Biochemist: Which surface of methyltransferase like 23 does this nanobody cover?

The target sequence is: MYVWPCAVVLAQYLWFHRRCLPGKAILEIGAGVSLPGIVAAKCGAEVILSDSSELPHCLEICRKSCQMNDLPQVRVVGLTWGHVSQDLLALPSQDIILASDVFFEPEDFEDILTTVYFLMQKNPKAQLWSTYQVRRLTLCL

The starting nanobody is: DVQLVESGGGLVQPGGSLRLSCAASESIAGIKLLAWYRQGPGEQRELVAVITSSGGPLYADSVKGRFTISRDNAKNMVYLLMSNLRPEDTAVYYCNRYDSGPWGQGTQVTVSS

Structure prediction before any mutation:
């Protein structure tokens, strides 16, 4: 189990702004260990956690994290970037989308952005809160 | 409202290909989400693919890797290129703005040996 530094930063940002979170609909994409989403739920947001539907272990980690934090009401949904699924279509509109360190493989960027764009059309005031860790590219010359 | 007319359907053997077209009565350049849907015999209409205004696509799991949605804003056209067709792809295909009515007549695709 690994908690990315960007997840900690995003969780701290949510905590700092915690007074505006009660009642907000929040979706975390690429949740992993789900620290930002769990913090948001503890602050009174209506949280849905998501990770790839092809990664059942990651979804299980999300569910266990919710159980351990006394958040049995938090839904965990499989959402694969670039795919339109019944679970994606059934999601309620979201006020905030959390994306901790999901922009690391360039081949995923279009799928992530297209999925986020789709979700944000359900609410014109929706915001994306994202953190990004700069990664070194190694070039063989 | 924009009227969207589907065409390009037909009878094709399994493994074959078809390109569906959707002609719009007015500019589609400002339409944020355009989509193809399908309805098989006795089934509910289901979403097959969505394309954003910038050309980013989303696909249903059942068609990803086989179907390609595209849009040509200059010609006011939306396309669905279907490859490696299977009998379960048999349906009437509809083009529309995402989550909007009314529906056109659609275009029939039949995949049969």

Structural biologist: It covers a helical patch containing target residues L89, E110, D111, T114, T115, Y117, F118 and Q121, plus the loop G82, H83 and V84. Numbering is sequential along each chain and follows no antibody scheme. All structures and outcomes here are computed, and none is confirmed by experiment. Each design is compared with the template, the best one so far.

Biochemist: What do T52S, G56S and P57T do together in the binder's CDR2?

Structural biologist: They are predicted to be strongly deleterious. In the template, T52 rests against target Y117, while G56 and P57 only graze the target around T114. The model cannot place the variant reliably, and the three effects cannot be separated.

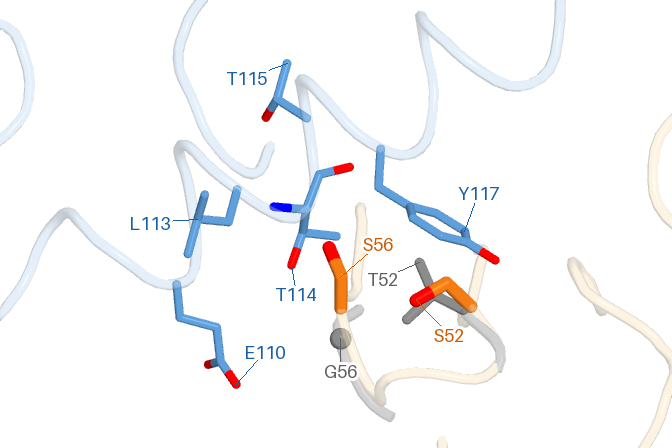
G56S and T52S overlaid on the template's pose, with old side chains gray, new ones orange, and target residues, including T114 and Y117, blue. Dashes in these pictures mark polar contacts in a single prediction; some don't hold up in repeat predictions, and the text doesn't count them.

Biochemist: And Y98L, in CDR3?

Structural biologist: The calculation strongly disfavors it. Y98 lies against target L89 and F118, and with leucine no dependable binding mode emerges. Hydrophobic character alone seems insufficient here.

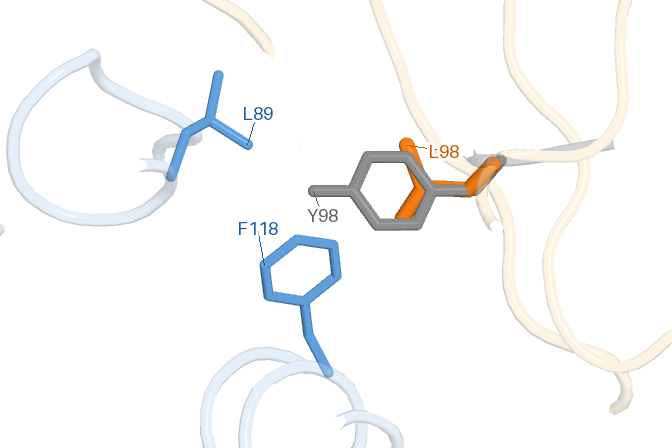
Y98L overlaid on the template's pose, beside target L89 and F118.

Biochemist: What about a small polar residue there, Y98S?

Structural biologist: That design is much less likely to bind, by the model, and its placement is uncertain. Serine, like leucine, probably lacks the reach and broad face that tyrosine offers target L89 and F118.

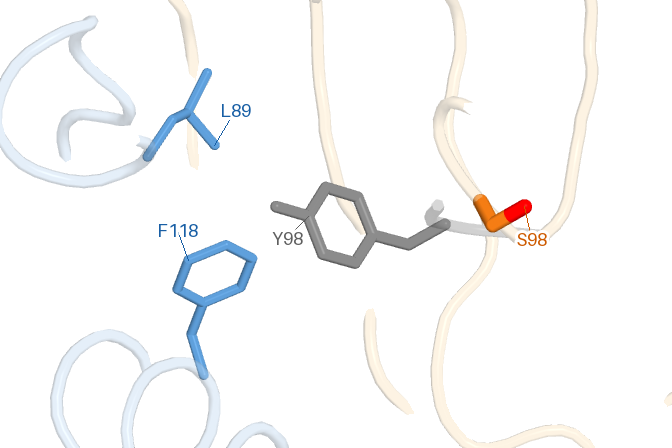
Y98S superimposed on the template, with target L89 and F118.

Biochemist: How does Y98M fare alongside G56S and P57Y?

Structural biologist: The combination is heavily disfavored, with no convincing predicted complex. Methionine removes the ring beside target L89 and F118, though the two CDR2 substitutions could also contribute by reshaping their loop.

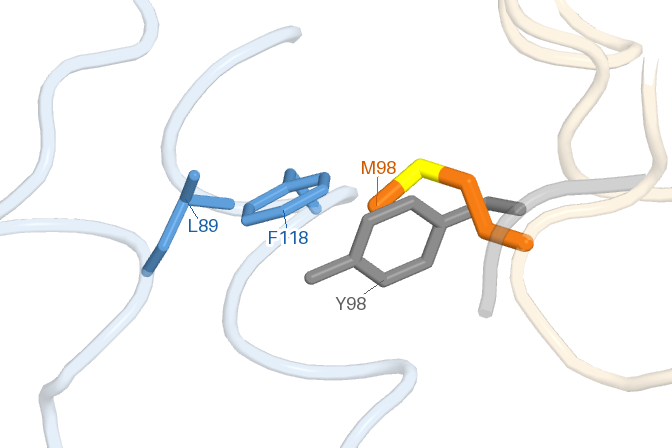
Y98M laid onto the template's pose, near target L89 and F118.

Biochemist: What happens with T52H and S53A?

Structural biologist: They are predicted to be highly deleterious. Both original residues meet target Y117, T52 by packing and S53 through a hydrogen bond. Histidine may crowd that ring and alanine lacks the hydroxyl, but without a reliable structure both explanations remain inferences.

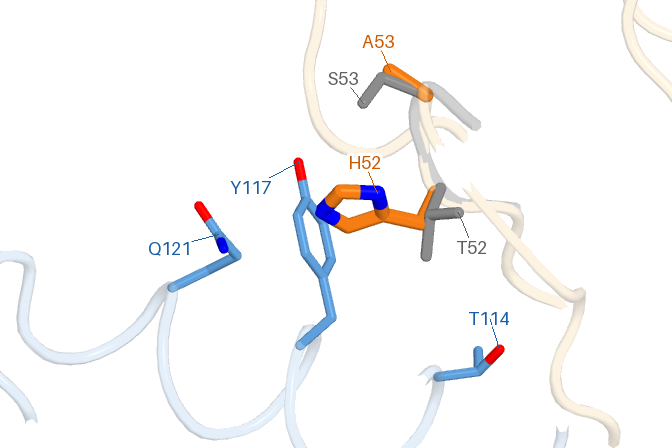
T52H and S53A overlaid on the template, with target T114, Y117 and Q121.

Biochemist: And L58V, also in CDR2?

Structural biologist: The model makes it far less likely to bind and finds no secure placement. L58 spans the target's loop and helix, touching G82, V84, T114 and F118. Valine is shorter and branches nearer the backbone, so it probably fits that space poorly.

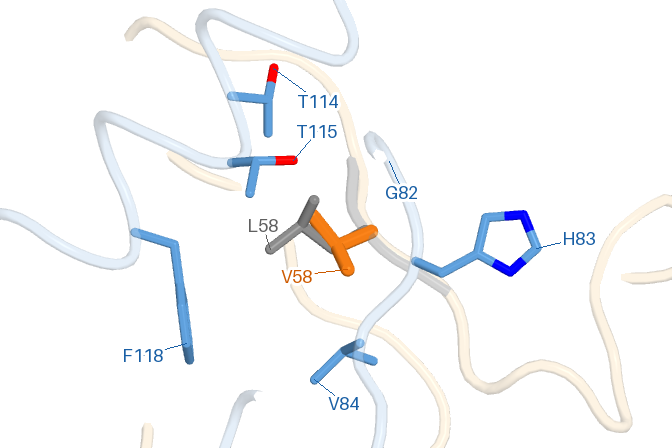
L58V on the template's pose, among target G82, V84, T114 and F118.

Biochemist: What does G56V do alone?

Structural biologist: It is strongly disfavored by the calculation, leaving the binding mode unresolved. G56 only brushes target T114, so lost contacts don't explain this. The loop may need glycine's backbone freedom, or there may be no room for a side chain.

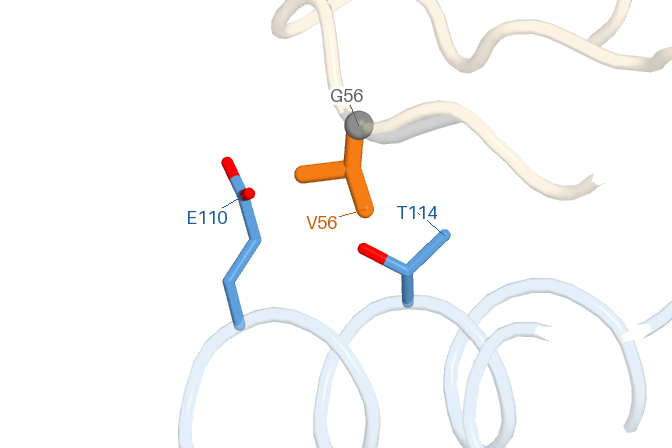
G56V superimposed on the template, near target E110 and T114.

Biochemist: How about S53G, Y59V and Y98H together?

Structural biologist: The predicted effect is severely deleterious, with no trustworthy pose. Three contact points change at once: S53 at target Y117, Y98 at target L89 and F118, and Y59, whose backbone hydrogen-bonds to that of target G82 and V84. No single substitution can take the blame.

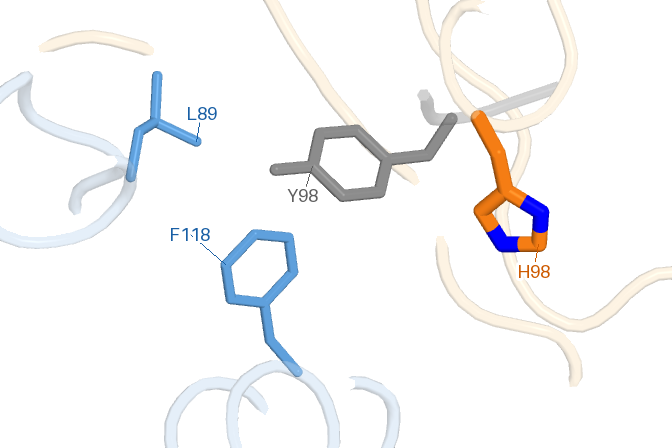
Y98H overlaid on the template's pose, beside target L89 and F118.

Biochemist: And S53A with Y59L?

Structural biologist: This design is less likely to bind, by the model, and cannot be placed with confidence. Alanine removes the hydroxyl near target Y117. Y59 bonds to the target loop through backbone atoms that leucine also has, so those contacts don't explain any cost at that position.

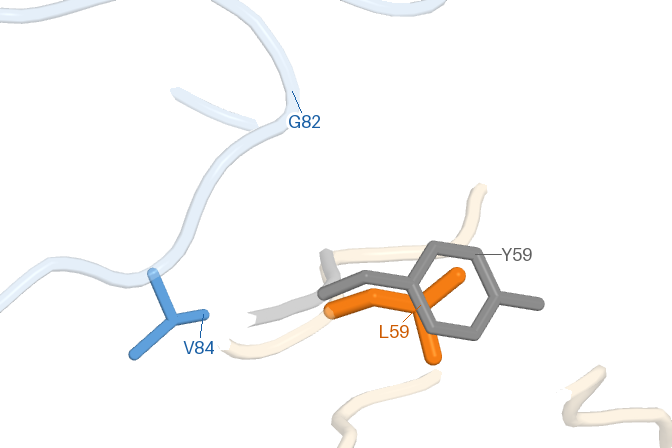
Y59L with target G82 and V84.

Biochemist: What comes of K32E, P57A and G101S, one in each CDR?

Structural biologist: They are predicted to be beneficial, and all three enter the template. K32 only skims target Y117 and Q121, whereas E32 hydrogen-bonds to Y117, and a carboxylate is a good acceptor for a tyrosine hydroxyl. A57 remains peripheral, and binder position 101 has no steady contact before or after. Meanwhile, L58 gains packing against target T115 and loses it against V84. The new bond is a plausible cause, but K32E is never isolated.

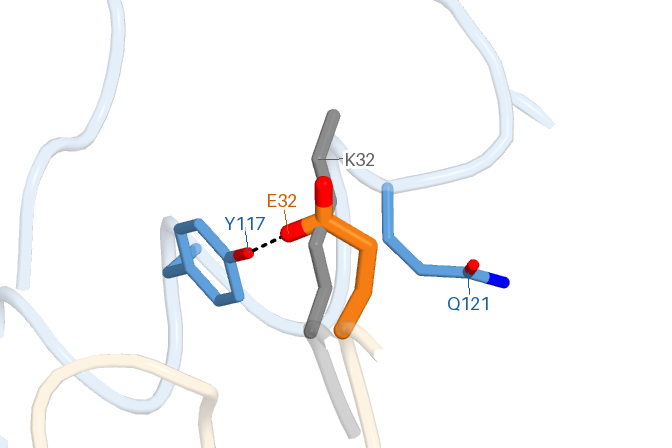
K32E with target Y117 and Q121.

Biochemist: What about the isomer swap L58I?

Structural biologist: The calculation disfavors it heavily and yields no reliable complex. L58 now contacts target G82, T114, T115 and F118. Isoleucine has the same volume but branches early, like valine, which suggests that this site selects for shape.

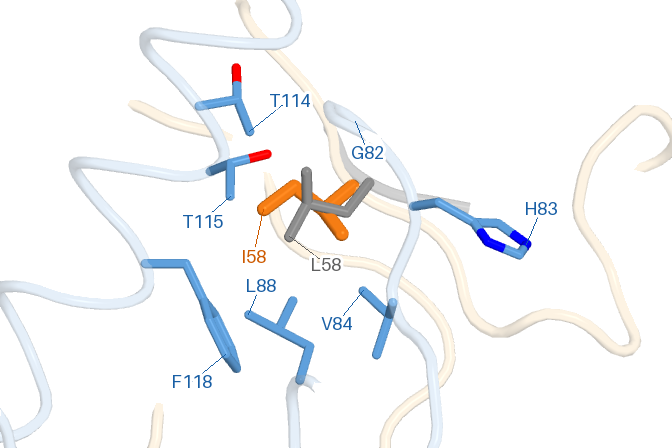
L58I among target G82, V84, T114, T115 and F118.

Biochemist: And next door, Y59R?

Structural biologist: It is favored by the calculation and joins the template. R59 keeps the backbone bonds to target G82 and V84, adds a hydrogen bond to the G82 backbone, and forms a salt bridge with target D111. Binder K64 gives up those last two interactions and hydrogen-bonds to target H83 instead. The long, positive arginine may be better placed than that lysine to link the loop and the acidic residue.

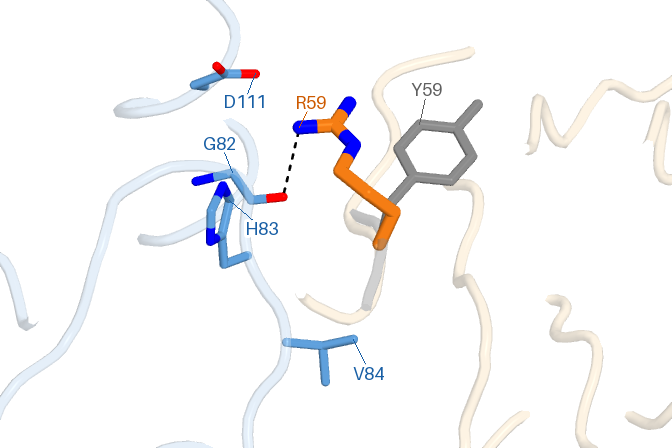
Y59R with target G82, H83, V84 and D111.

Biochemist: What do L33F in CDR1 and T52A in CDR2 do?

Structural biologist: The pair makes binding more likely, by the model, and both are carried forward. F33 keeps leucine's contacts with target Y117, F118 and Q121, and A52 still rests on Y117. Binder V50 regains packing against target F118, and Y98 now reaches target Q121. A larger ring may suit this aromatic patch, with alanine making room, though neither can be credited alone.

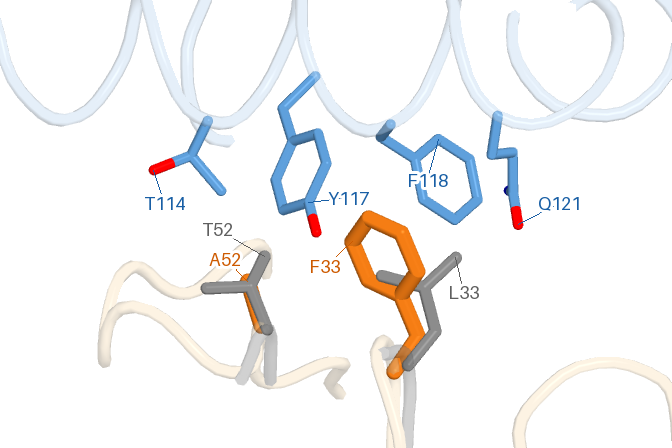
L33F and T52A with target T114, Y117, F118 and Q121.

Biochemist: How does Y98H fare by itself on this template?

Structural biologist: It is predicted to be deleterious. Y98 lies against target L89, F118 and Q121. Histidine keeps F118 and hydrogen-bonds to Q121, but loses L89. The polar bond apparently does not repay the lost hydrophobic contact.

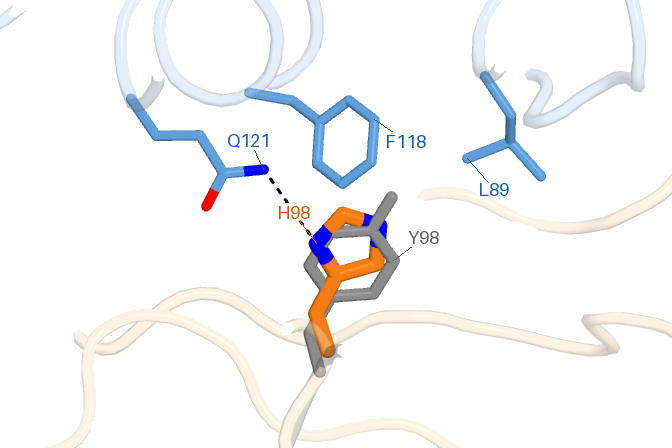
Y98H with target L89, F118 and Q121.

Biochemist: What about L58A with the reversion R59Y?

Structural biologist: That design is far less likely to bind, by the model, and has no dependable pose. Alanine probably leaves empty the space that leucine fills between target V84, T115 and F118, and tyrosine cannot form the salt bridge with target D111. Either loss could matter.

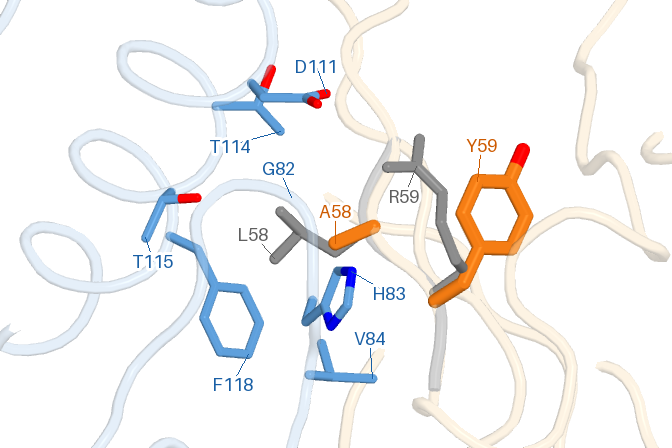
L58A and R59Y overlaid on the template, with target G82, V84, D111 and F118.

Biochemist: And S53D, G56D and L58I?

Structural biologist: They are strongly disfavored by the calculation, and the placement is uncertain. In this template, S53 only grazes target Y117, and G56 sits lightly by target E110 and T114, where aspartate might be repelled by E110. L58I, already disfavored alone, could suffice to explain the result.

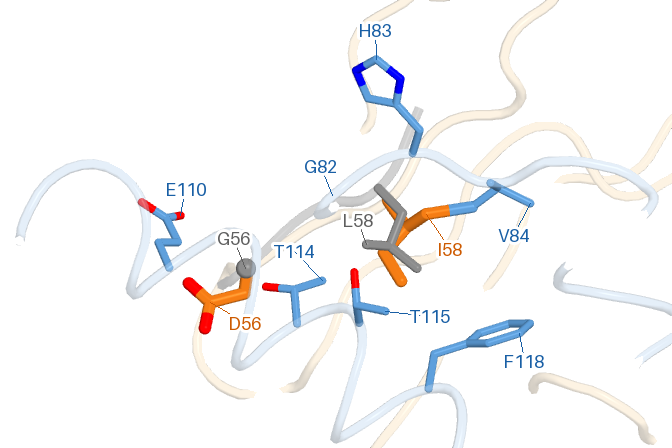
L58I and G56D with target V84, E110, T114, T115 and F118.

Biochemist: Which design comes out best overall?

Structural biologist: The one carrying K32E, L33F, T52A, P57A, Y59R and G101S. The calculation favors it greatly over the start, although its predicted interface is only moderately confident.

Its sequence is: DVQLVESGGGLVQPGGSLRLSCAASESIAGIEFLAWYRQGPGEQRELVAVIASSGGALRADSVKGRFTISRDNAKNMVYLLMSNLRPEDTAVYYCNRYDSSPWGQGTQVTVSS

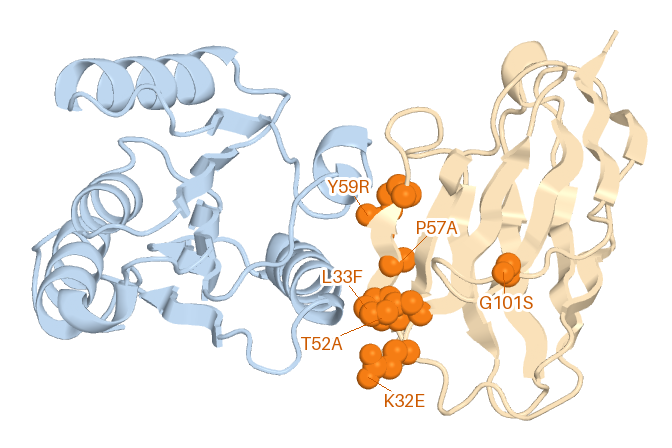
The whole final complex, with the target pale blue, the binder pale orange, and side chains that differ from the start as orange spheres.

Biochemist: So what does this target want from a binder?

Structural biologist: The predictions favor a closely fitted hydrophobic center around target F118. On the binder, that means leucine at 58 and tyrosine at 98, supported by V50 and by framework L47 against target V84 and L89. Phenylalanine at 33 paired with alanine at 52 suits the patch around target Y117.

Around that center, they favor arginine at 59, which pairs its backbone with the target loop and its charge with target D111, while framework D61 and K64 meet target H83. Glutamate at 32 may help by bonding to target Y117.

They argue against early-branching side chains at binder position 58 and smaller replacements for tyrosine at 98. Glycine at 56 also looks worth keeping: every design that replaces it is disfavored, even though it hardly contacts the target.